The target was the HicB-like antitoxin of toxin-antitoxin system domain-containing protein.

Target sequence: MEETYRFSAVVQKEGKWYVSWCPELDIASQGETIEEAIENLKEALELYLEDEDAQIPAAGQVFTTTVEVSSHAKTSHPVSS

Starting antibody Fv, its residues marked VH or VL and numbered sequentially along each chain: VH: QVQLQQSDAELVKPGASVKISCKASGYTFTDYYIHWAKQKPEQGLEWIGYINPKNGDTKYNEKFKGKATLTADKSSSTAYMQLNSLTSEDSAVYFCKRQKLAHWGQGTTLTVSS VL: DIQMTQSPASLSVSVGETVTITCRASENIGKTLAWYQQKQGKSPQLLVYAANLLKDGVPSRFSGSGSGTQYSLKINSLQSEDFGSYYCQHYVSTPLTFGGGTRLEIK

Here is the predicted structure of the unmutated complex.
Amino acid sequence: MEETYRFSAVVQKEGKWYVSWCPELDIASQGETIEEAIENLKEALELYLEDEDAQIPAAGQVFTTTVEVSSHAKTSHPVSS
Amino acid sequence: QVQLQQSDAELVKPGASVKISCKASGYTFTDYYIHWAKQKPEQGLEWIGYINPKNGDTKYNEKFKGKATLTADKSSSTAYMQLNSLTSEDSAVYFCKRQKLAHWGQGTTLTVSS
Amino acid sequence: DIQMTQSPASLSVSVGETVTITCRASENIGKTLAWYQQKQGKSPQLLVYAANLLKDGVPSRFSGSGSGTQYSLKINSLQSEDFGSYYCQHYVSTPLTFGGGTRLEIK
């Protein structure tokens, strides 16, 4: 009987690539799309779980947020539209 | 126990076609893609393509478009690769594997000889 | 397409030595890289995935490292059973290309 494990996946766009990251295990992958990056990360996580001795982090321990920081004005600023 | 059992070695004449099988066991066949690779001593390993057994979707390395055709039979949990218009350049060991990384079949040696 | 340049092509070493095999990608692959070992007449066996994670059952004398475009497989204290061929492969996007391979021969 297979068990379902839940891991966090954080995806960041880096140029033309999407980088996926599992913070609980510090495992990363990459793909051309968000979906591909997550699929590649999932394959790595499945291989990790094939080890009977794999450490499984407790659920619900990863949180995401934003923080506001101040800095002196830079020499240039992006102009978004 | 994930296992991919490939069909036996083939000796065929130029111009013929061959269909290599890859029978899966130990997991739900439709949940994972089957990838195929070719190996020649001089050229090493080349990725051929994949098939999604759930819906039949395929993707091919451009080098193998027109050469290889990937199919899957859900009822027998078997993936197939057909190679057409064989030449001596097609002589190689062919592997199937589950997904991109682990769980390789044992390989099928194809010899194309006149 | 992403090209993988693997070096050296062959290496003759003695048991007990430390070996490093390198692989360079033509683009950033974000640790989305695997290493395989292949013995004569056998299928490739996964050693390392995600650049630095050992597949279950692989001896700890093997280690992977790298990021971006530069990756390495290191074998500490080489054993007689380690001879064979080694391949890197990226799995970022199709086509999933392999390095040209390294034949490791025991001196």
């Amino acid at each position: 009987m297979e068990e379902t494990y839940r891991f966090s996946a954080v995806v960041q766009k880096e140029g033309k690539w999407y980088v996926s990251w599992c913070p609980e295990l510090d495992i990363a992958s990459q793909g051309e799309t968000i979906e591909e990056a997550i699929e590649n990360l999932k394959e790595a996580l499945e291989l990790y779980l094939e080890d009977e001795d794999a450490q499984i982090p407790a659920a619900g321990q990863v949180f995401t947020t934003t923080v506001e920081v101040s800095s002196h004005a830079k020499t240039s600023h992006p102009v978004s539209s | 126990q994930v296992q991919l059992q490939q069909s036996d070695a083939e000796l065929v004449k130029p111009g013929a076609s061959v269909k290599i099988s890859c029978k899966a066991s130990g997991y739900t066949f439709t949940d994972y893609y089957i990838h195929w690779a070719k190996q020649k001593p001089e050229q090493g390993l080349e990725w051929i393509g994949y098939i999604n057994p759930k819906n039949g979707d395929t993707k091919y390395n451009e080098k193998f478009k027109g050469k290889a055709t990937l199919t899957a039979d859900k009822s027998s949990s078997t993936a197939y690769m057909q190679l057409n218009s064989l030449t001596s350049e097609d002589s190689a060991v062919y592997f199937c594997k589950r997904q991109k990384l682990a769980h390789w079949g044992q390989g099928t040696t194809l010899t194309v000889s006149s | 397409d992403i090209q993988m340049t693997q070096s050296p092509a062959s290496l003759s070493v003695s048991v007990g030595e430390t070996v490093t095999i390198t692989c360079r990608a033509s683009e950033n692959i974000g640790k989305t890289l695997a290493w395989y070992q292949q013995k004569q007449g056998k299928s490739p066996q996964l050693l390392v995935y995600a650049a630095n994670l050992l597949k279950d059952g692989v001896p700890s004398r093997f280690s992977g490292s790298g990021s971006g475009t530069q990756y390495s497989l290191k074998i500490n204290s080489l054993q007689s059973e380690d001879f064979g061929s080694y391949y890197c492969q990226h799995y970022v996007s199709t086509p999933l290309t392999f390095g040209g391979g390294t034949r490791l021969e025991i001196k």

However plausible, all structures and binding effects here were computed, not measured.

## Step 1

VL p.Lys31Tyr, p.Ala50Lys and p.Leu53Trp replaced residues that respectively grazed target Ala28, grazed Ile27, Ala28 and Ala44, and rested on Ile27. When they were introduced, the predicted complex was far weaker. No reliable pose emerged to explain why, and the start remained the working design.

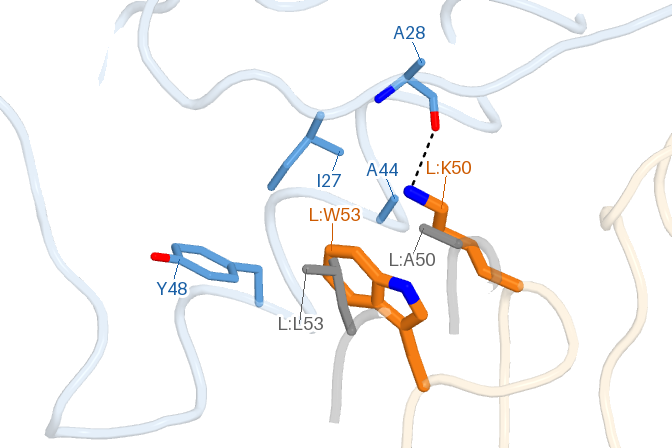
VL p.Ala50Lys and p.Leu53Trp (old side chains gray, new orange) with target Ile27, Ala28, Ala44 and Tyr48 (blue). Each close-up shows one of several predicted models, with close polar atoms joined by dashes; the text counts only contacts that most of the models share.

## Step 2

VL p.Glu27Tyr, p.Tyr49Phe and p.Tyr91Gln came next. VL Glu27 paired with target Lys16 and touched Trp17, VL Tyr49 lay against Ala44 and Leu47 and hydrogen-bonded to the Tyr48 backbone, and VL Tyr91 engaged Asn40. Relative to the working design, this made a much poorer predicted binder. Its placement was uncertain, but losing a charge and a bonding hydroxyl may have contributed.

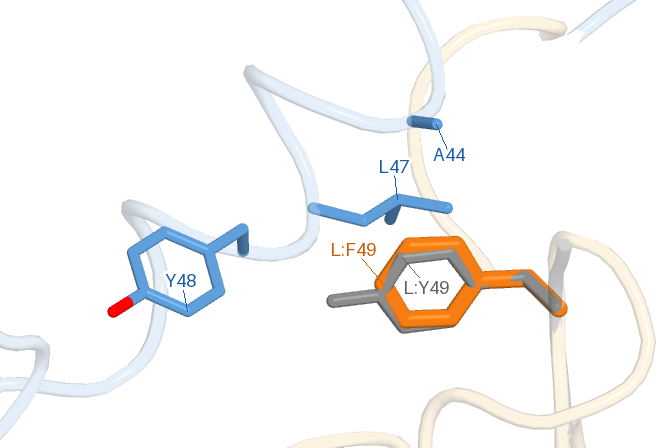
VL p.Tyr49Phe, overlaid on the earlier pose, with target Ala44, Leu47 and Tyr48.

## Step 3

VL p.Ile29Val, p.Leu53Trp and p.Ser93Ala altered residues that brushed target Gln30, packed on Ile27 and touched Glu32, respectively. Predicted binding improved, and this became the working design. VL Trp53 spanned target Leu25, Ile27 and Tyr48, while VL Ala93 added contact with Trp17. Broader nonpolar packing probably outweighed a lost backbone hydrogen bond from VL Val92 to Asn40.

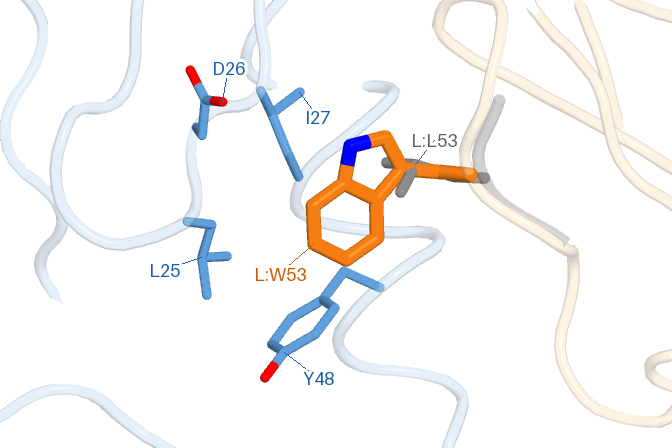
VL p.Leu53Trp with target Leu25, Asp26, Ile27 and Tyr48.

## Step 4

VH p.Leu101Val shortened a side chain against target Glu43 and Leu47. It accompanied VL p.Asn28Ile, at a backbone hydrogen bond to Gln30, and VL p.Asp56Ser, beside the like-charged Asp51. By the model's reckoning, the variant was a weaker binder, and it was dropped. All three positions kept their partners, but VH Lys100 stopped packing on Glu43 and VL Trp53 on Leu25, suggesting a looser fit.

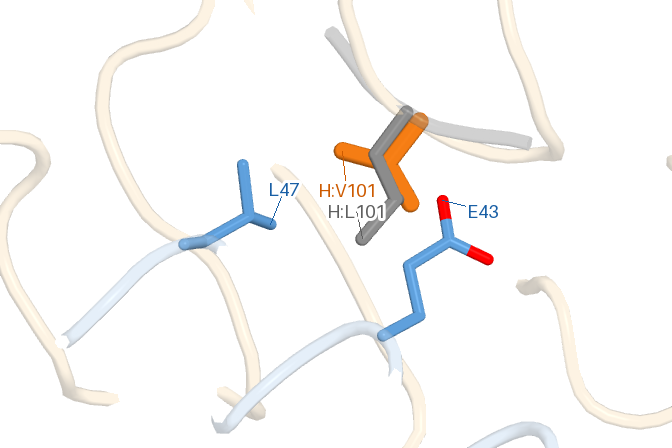
VH p.Leu101Val with target Glu43 and Leu47.

## Step 5

VH p.Arg98Trp and p.Leu101Met were combined with VL p.Tyr49Arg. The arginine barely reached target Glu50, whereas the leucine and tyrosine both packed on Leu47. The variant's predicted binding fell far short of the working design's. No dependable pose was found; a charge may have suited the nonpolar surface around Leu47 poorly.

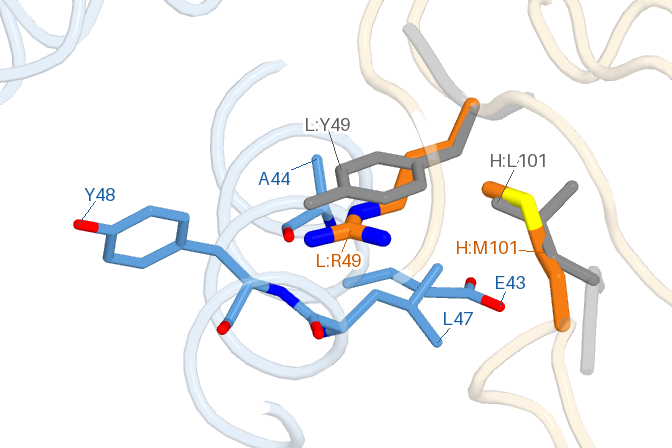
VL p.Tyr49Arg and VH p.Leu101Met, overlaid on the earlier pose, with target Glu43, Ala44, Leu47 and Tyr48.

## Step 6

VL p.Asn28Asp, p.Tyr49Leu and p.Ala50Pro affected, in turn, the backbone bond to target Gln30, the ring against Ala44 and Leu47, and a slight contact around Ile27. The modelled interaction lost much of its strength, and the pose was unresolved. Like the earlier replacements of VL Tyr49, leucine lacked the hydroxyl-bearing ring, a possible shared cause.

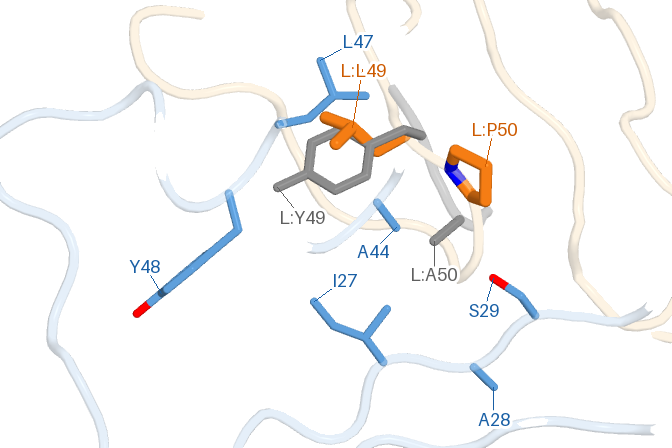
VL p.Tyr49Leu and p.Ala50Pro, overlaid on the earlier pose, with target Ile27, Ala44, Leu47 and Tyr48.

## Step 7

VH p.Tyr32Phe and p.Lys100Arg came with VL p.Thr32Glu. The tyrosine skimmed target Glu46, the lysine bonded to Asn40 and Glu43, and the threonine touched Asn40 and bonded to the Gln30 backbone. With these changes, the computed complex was much weaker and had no credible pose. Larger side chains may have crowded Asn40.

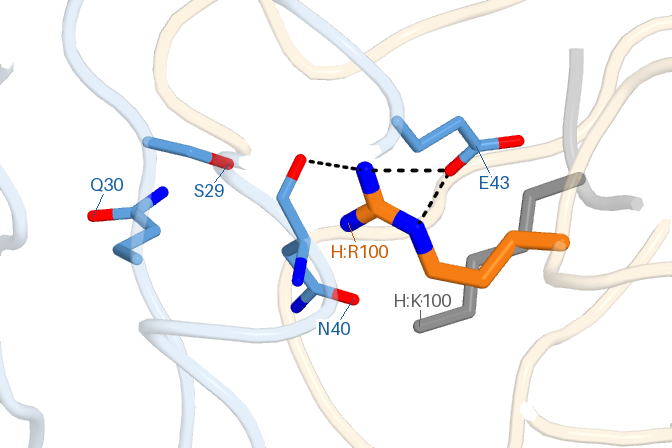
VH p.Lys100Arg with target Ser29, Gln30, Asn40 and Glu43.

## Step 8

VH p.Tyr32Arg, VL p.Val29Pro and VL p.Ala50Leu replaced residues in only light contact with target Glu46, Gln30 and the Ile27 region, respectively. They made a poorer predicted binder than the working design. VH Arg32 formed a salt bridge with Glu46, and VL Leu50 packed on Ser29 and Ala44. However, VL Asn28 and VL Thr32 lost their hydrogen bonds to Gln30, perhaps because proline or the bulkier leucine displaced their loop.

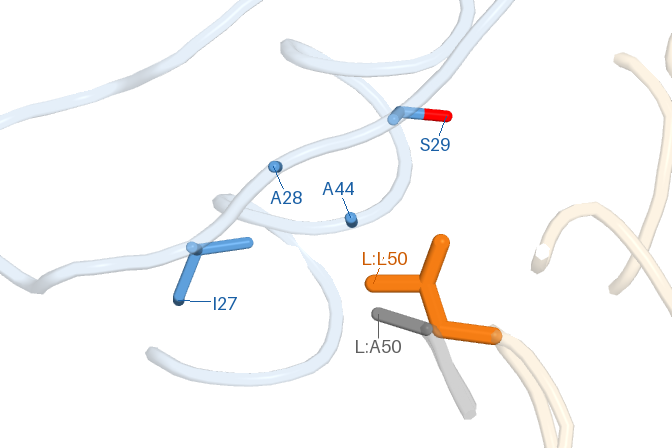
VL p.Ala50Leu with target Ile27, Ala28, Ser29 and Ala44.

## Step 9

VL p.Asn28Tyr, p.Asp56Tyr and p.Val92Gln enlarged residues that respectively bonded to target Gln30, adjoined Asp51, and packed on Trp17 and Gln30. Predicted binding suffered heavily. VL Tyr28 traded its backbone bond for packing on Trp17, and VL Gln92 bonded to Gln30. VL Thr32 lost its Gln30 bond and VL Lys55 its Leu47 contact, so the added bulk may have shifted the interface.

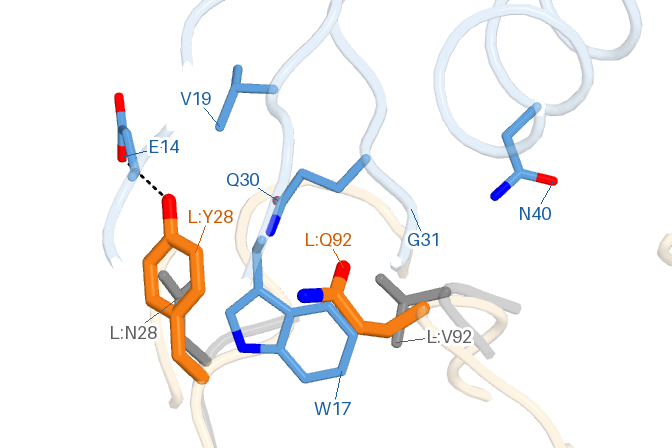
VL p.Val92Gln and p.Asn28Tyr with target Trp17, Gln30 and Asn40.

## Step 10

VH p.Tyr32Arg, at the faint contact with target Glu46, joined VL p.Thr32Gly, at the contacts with Gln30 and Asn40, and VL p.Asp56Ser, beside Asp51. The model judged this variant a stronger binder, and it became the working design. VH Arg32 paired with Glu46, VL Ser56 touched Asp51 without repulsion, and VL Gly32 made no steady contact. Better charge matching was the likely benefit, although the arginine and serine had each appeared in a losing combination.

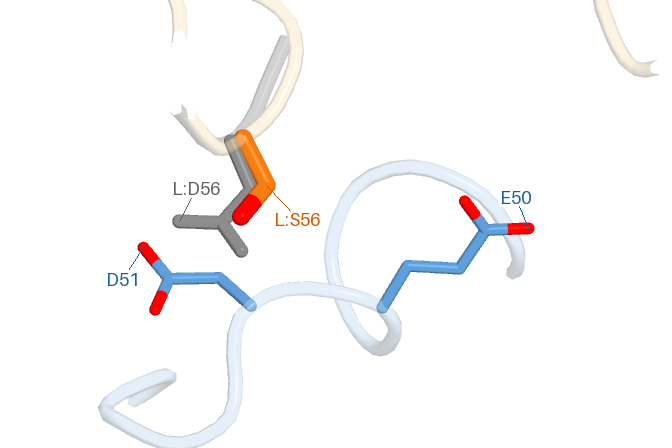
VL p.Asp56Ser with target Glu50 and Asp51.

## Step 11

VH p.Arg32Asn and p.Arg98Val removed arginines that paired with target Glu46 and grazed Glu43 and Glu50, while VL p.Val92Thr altered the packing on Trp17 and Gln30. In predicted binding, the variant greatly underperformed the working design. No trustworthy pose remained, but losing positive charge opposite an acidic helix was a plausible cause.

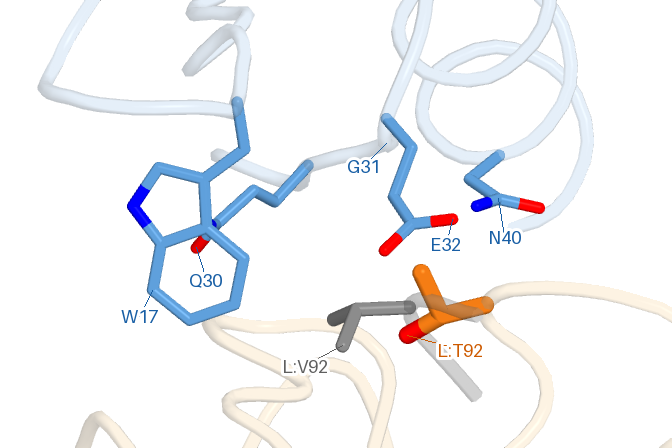
VL p.Val92Thr with target Trp17, Gln30, Glu32 and Asn40.

## Step 12

VH p.Leu101Ile, against target Glu43 and Leu47, accompanied VL p.Asn28Tyr, whose position now made backbone bonds to Trp17 and Gln30, and VL p.Thr94Glu, just touching Glu32. The computed interaction lost strength against the working design. VH Ile101 kept its contacts, but VL Tyr28 lost the Trp17 bond, and VL Glu94 approached target Glu36, probably causing repulsion.

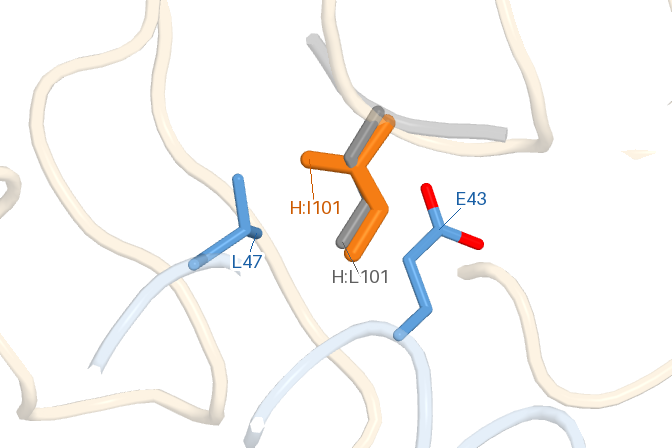
VH p.Leu101Ile with target Glu43 and Leu47.

## Step 13

VL p.Glu27Ser, p.Ser56Tyr and p.Val92Asp replaced the partners of target Lys16, of Asp51, and of Trp17 and Gln30. When they were introduced, the predicted complex was far weaker. VL Asp92 bonded to Ser29, Gln30 and Asn40 but left Trp17, as did VL Ile2. The Lys16 salt bridge and the backbone bonds from VL Asn28 and VL Gly30 to Gln30 also vanished. The new polar contacts apparently could not compensate.

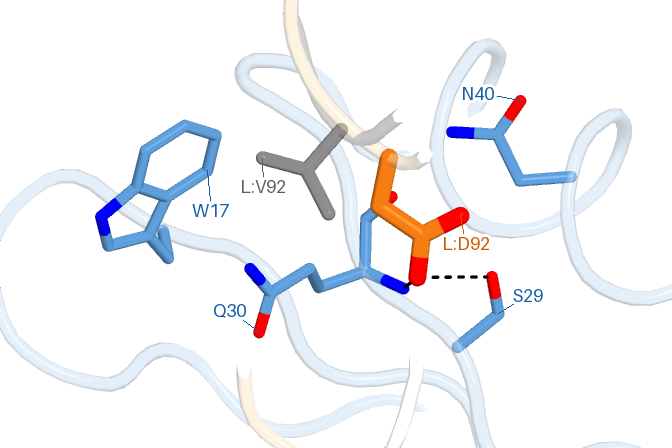
VL p.Val92Asp with target Trp17, Ser29, Gln30 and Asn40.

## Step 14

VH p.Arg32Trp, VL p.Asn28Phe and VL p.Tyr91Arg replaced residues engaging target Glu46, Trp17 and Gln30, and Asn40, respectively. The result was a much poorer predicted binder than the working design. Without a convincing pose the cause stayed unclear, though tryptophan could not have kept the salt bridge.

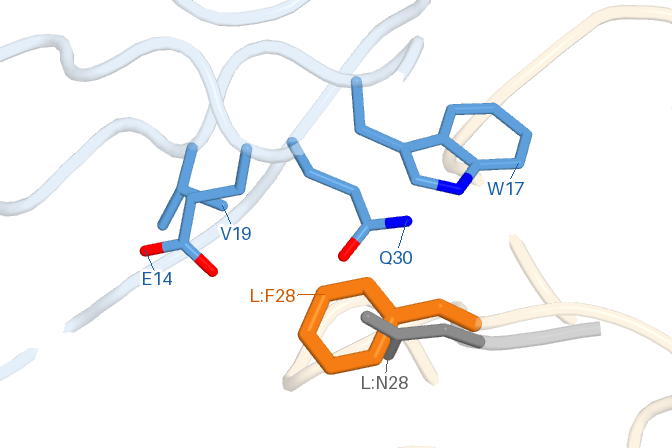
VL p.Asn28Phe with target Glu14, Trp17, Val19 and Gln30.

## Step 15

VH p.Arg32Lys, VL p.Trp53Phe and VL p.Tyr91Asn altered the partner of target Glu46, the ring on Leu25, Ile27 and Tyr48, and the contact with Asn40. Predicted binding was essentially unaffected, and the working design stayed. VH Lys32 kept the salt bridge, VL Phe53 packed on Asp26 and Ile27, and VL Asn91 retained the backbone bond to Asn40. Preserving each kind of interaction apparently sufficed.

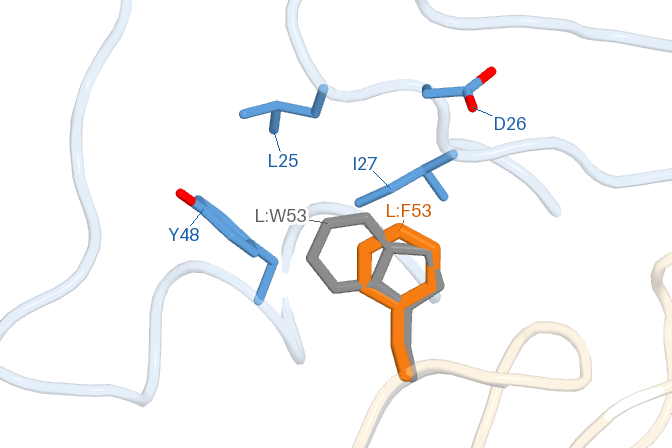
VL p.Trp53Phe with target Leu25, Asp26, Ile27 and Tyr48.

## The final design

The best design, from step 10, was predicted to bind far better than the start, with a confidently modelled interface. It carried VH p.Tyr32Arg and VL p.Ile29Val, p.Thr32Gly, p.Leu53Trp, p.Asp56Ser and p.Ser93Ala.

Final sequence: VH: QVQLQQSDAELVKPGASVKISCKASGYTFTDRYIHWAKQKPEQGLEWIGYINPKNGDTKYNEKFKGKATLTADKSSSTAYMQLNSLTSEDSAVYFCKRQKLAHWGQGTTLTVSS VL: DIQMTQSPASLSVSVGETVTITCRASENVGKGLAWYQQKQGKSPQLLVYAANWLKSGVPSRFSGSGSGTQYSLKINSLQSEDFGSYYCQHYVATPLTFGGGTRLEIK

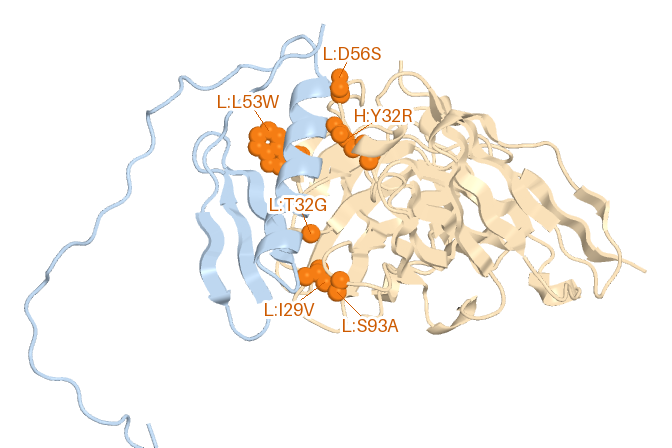
The final complex, with the target pale blue, the binder pale orange and changed side chains as orange spheres.

No change was tested alone, so the lessons remained inferences. Along the target's acidic helix, the predictions favored arginine or lysine at VH 32 facing Glu46, VL Lys55 and VH His103 facing Glu50, and a small neutral VL 56 beside Asp51. They favored VH Leu101 and VL Tyr49 on Leu47, an aromatic VL 53 on Ile27, and compact nonpolar VL Val92 and Ala93 on Trp17. VH Lys100 and the VL 91 backbone held Asn40, VL Glu27 held Lys16, and the backbones of VL Asn28 and Gly30 held Gln30.

The predictions argued against replacing VL Tyr49 or VL Asn28, enlarging VL Ala50, making VL 92 polar, or placing acidic side chains near the target's own.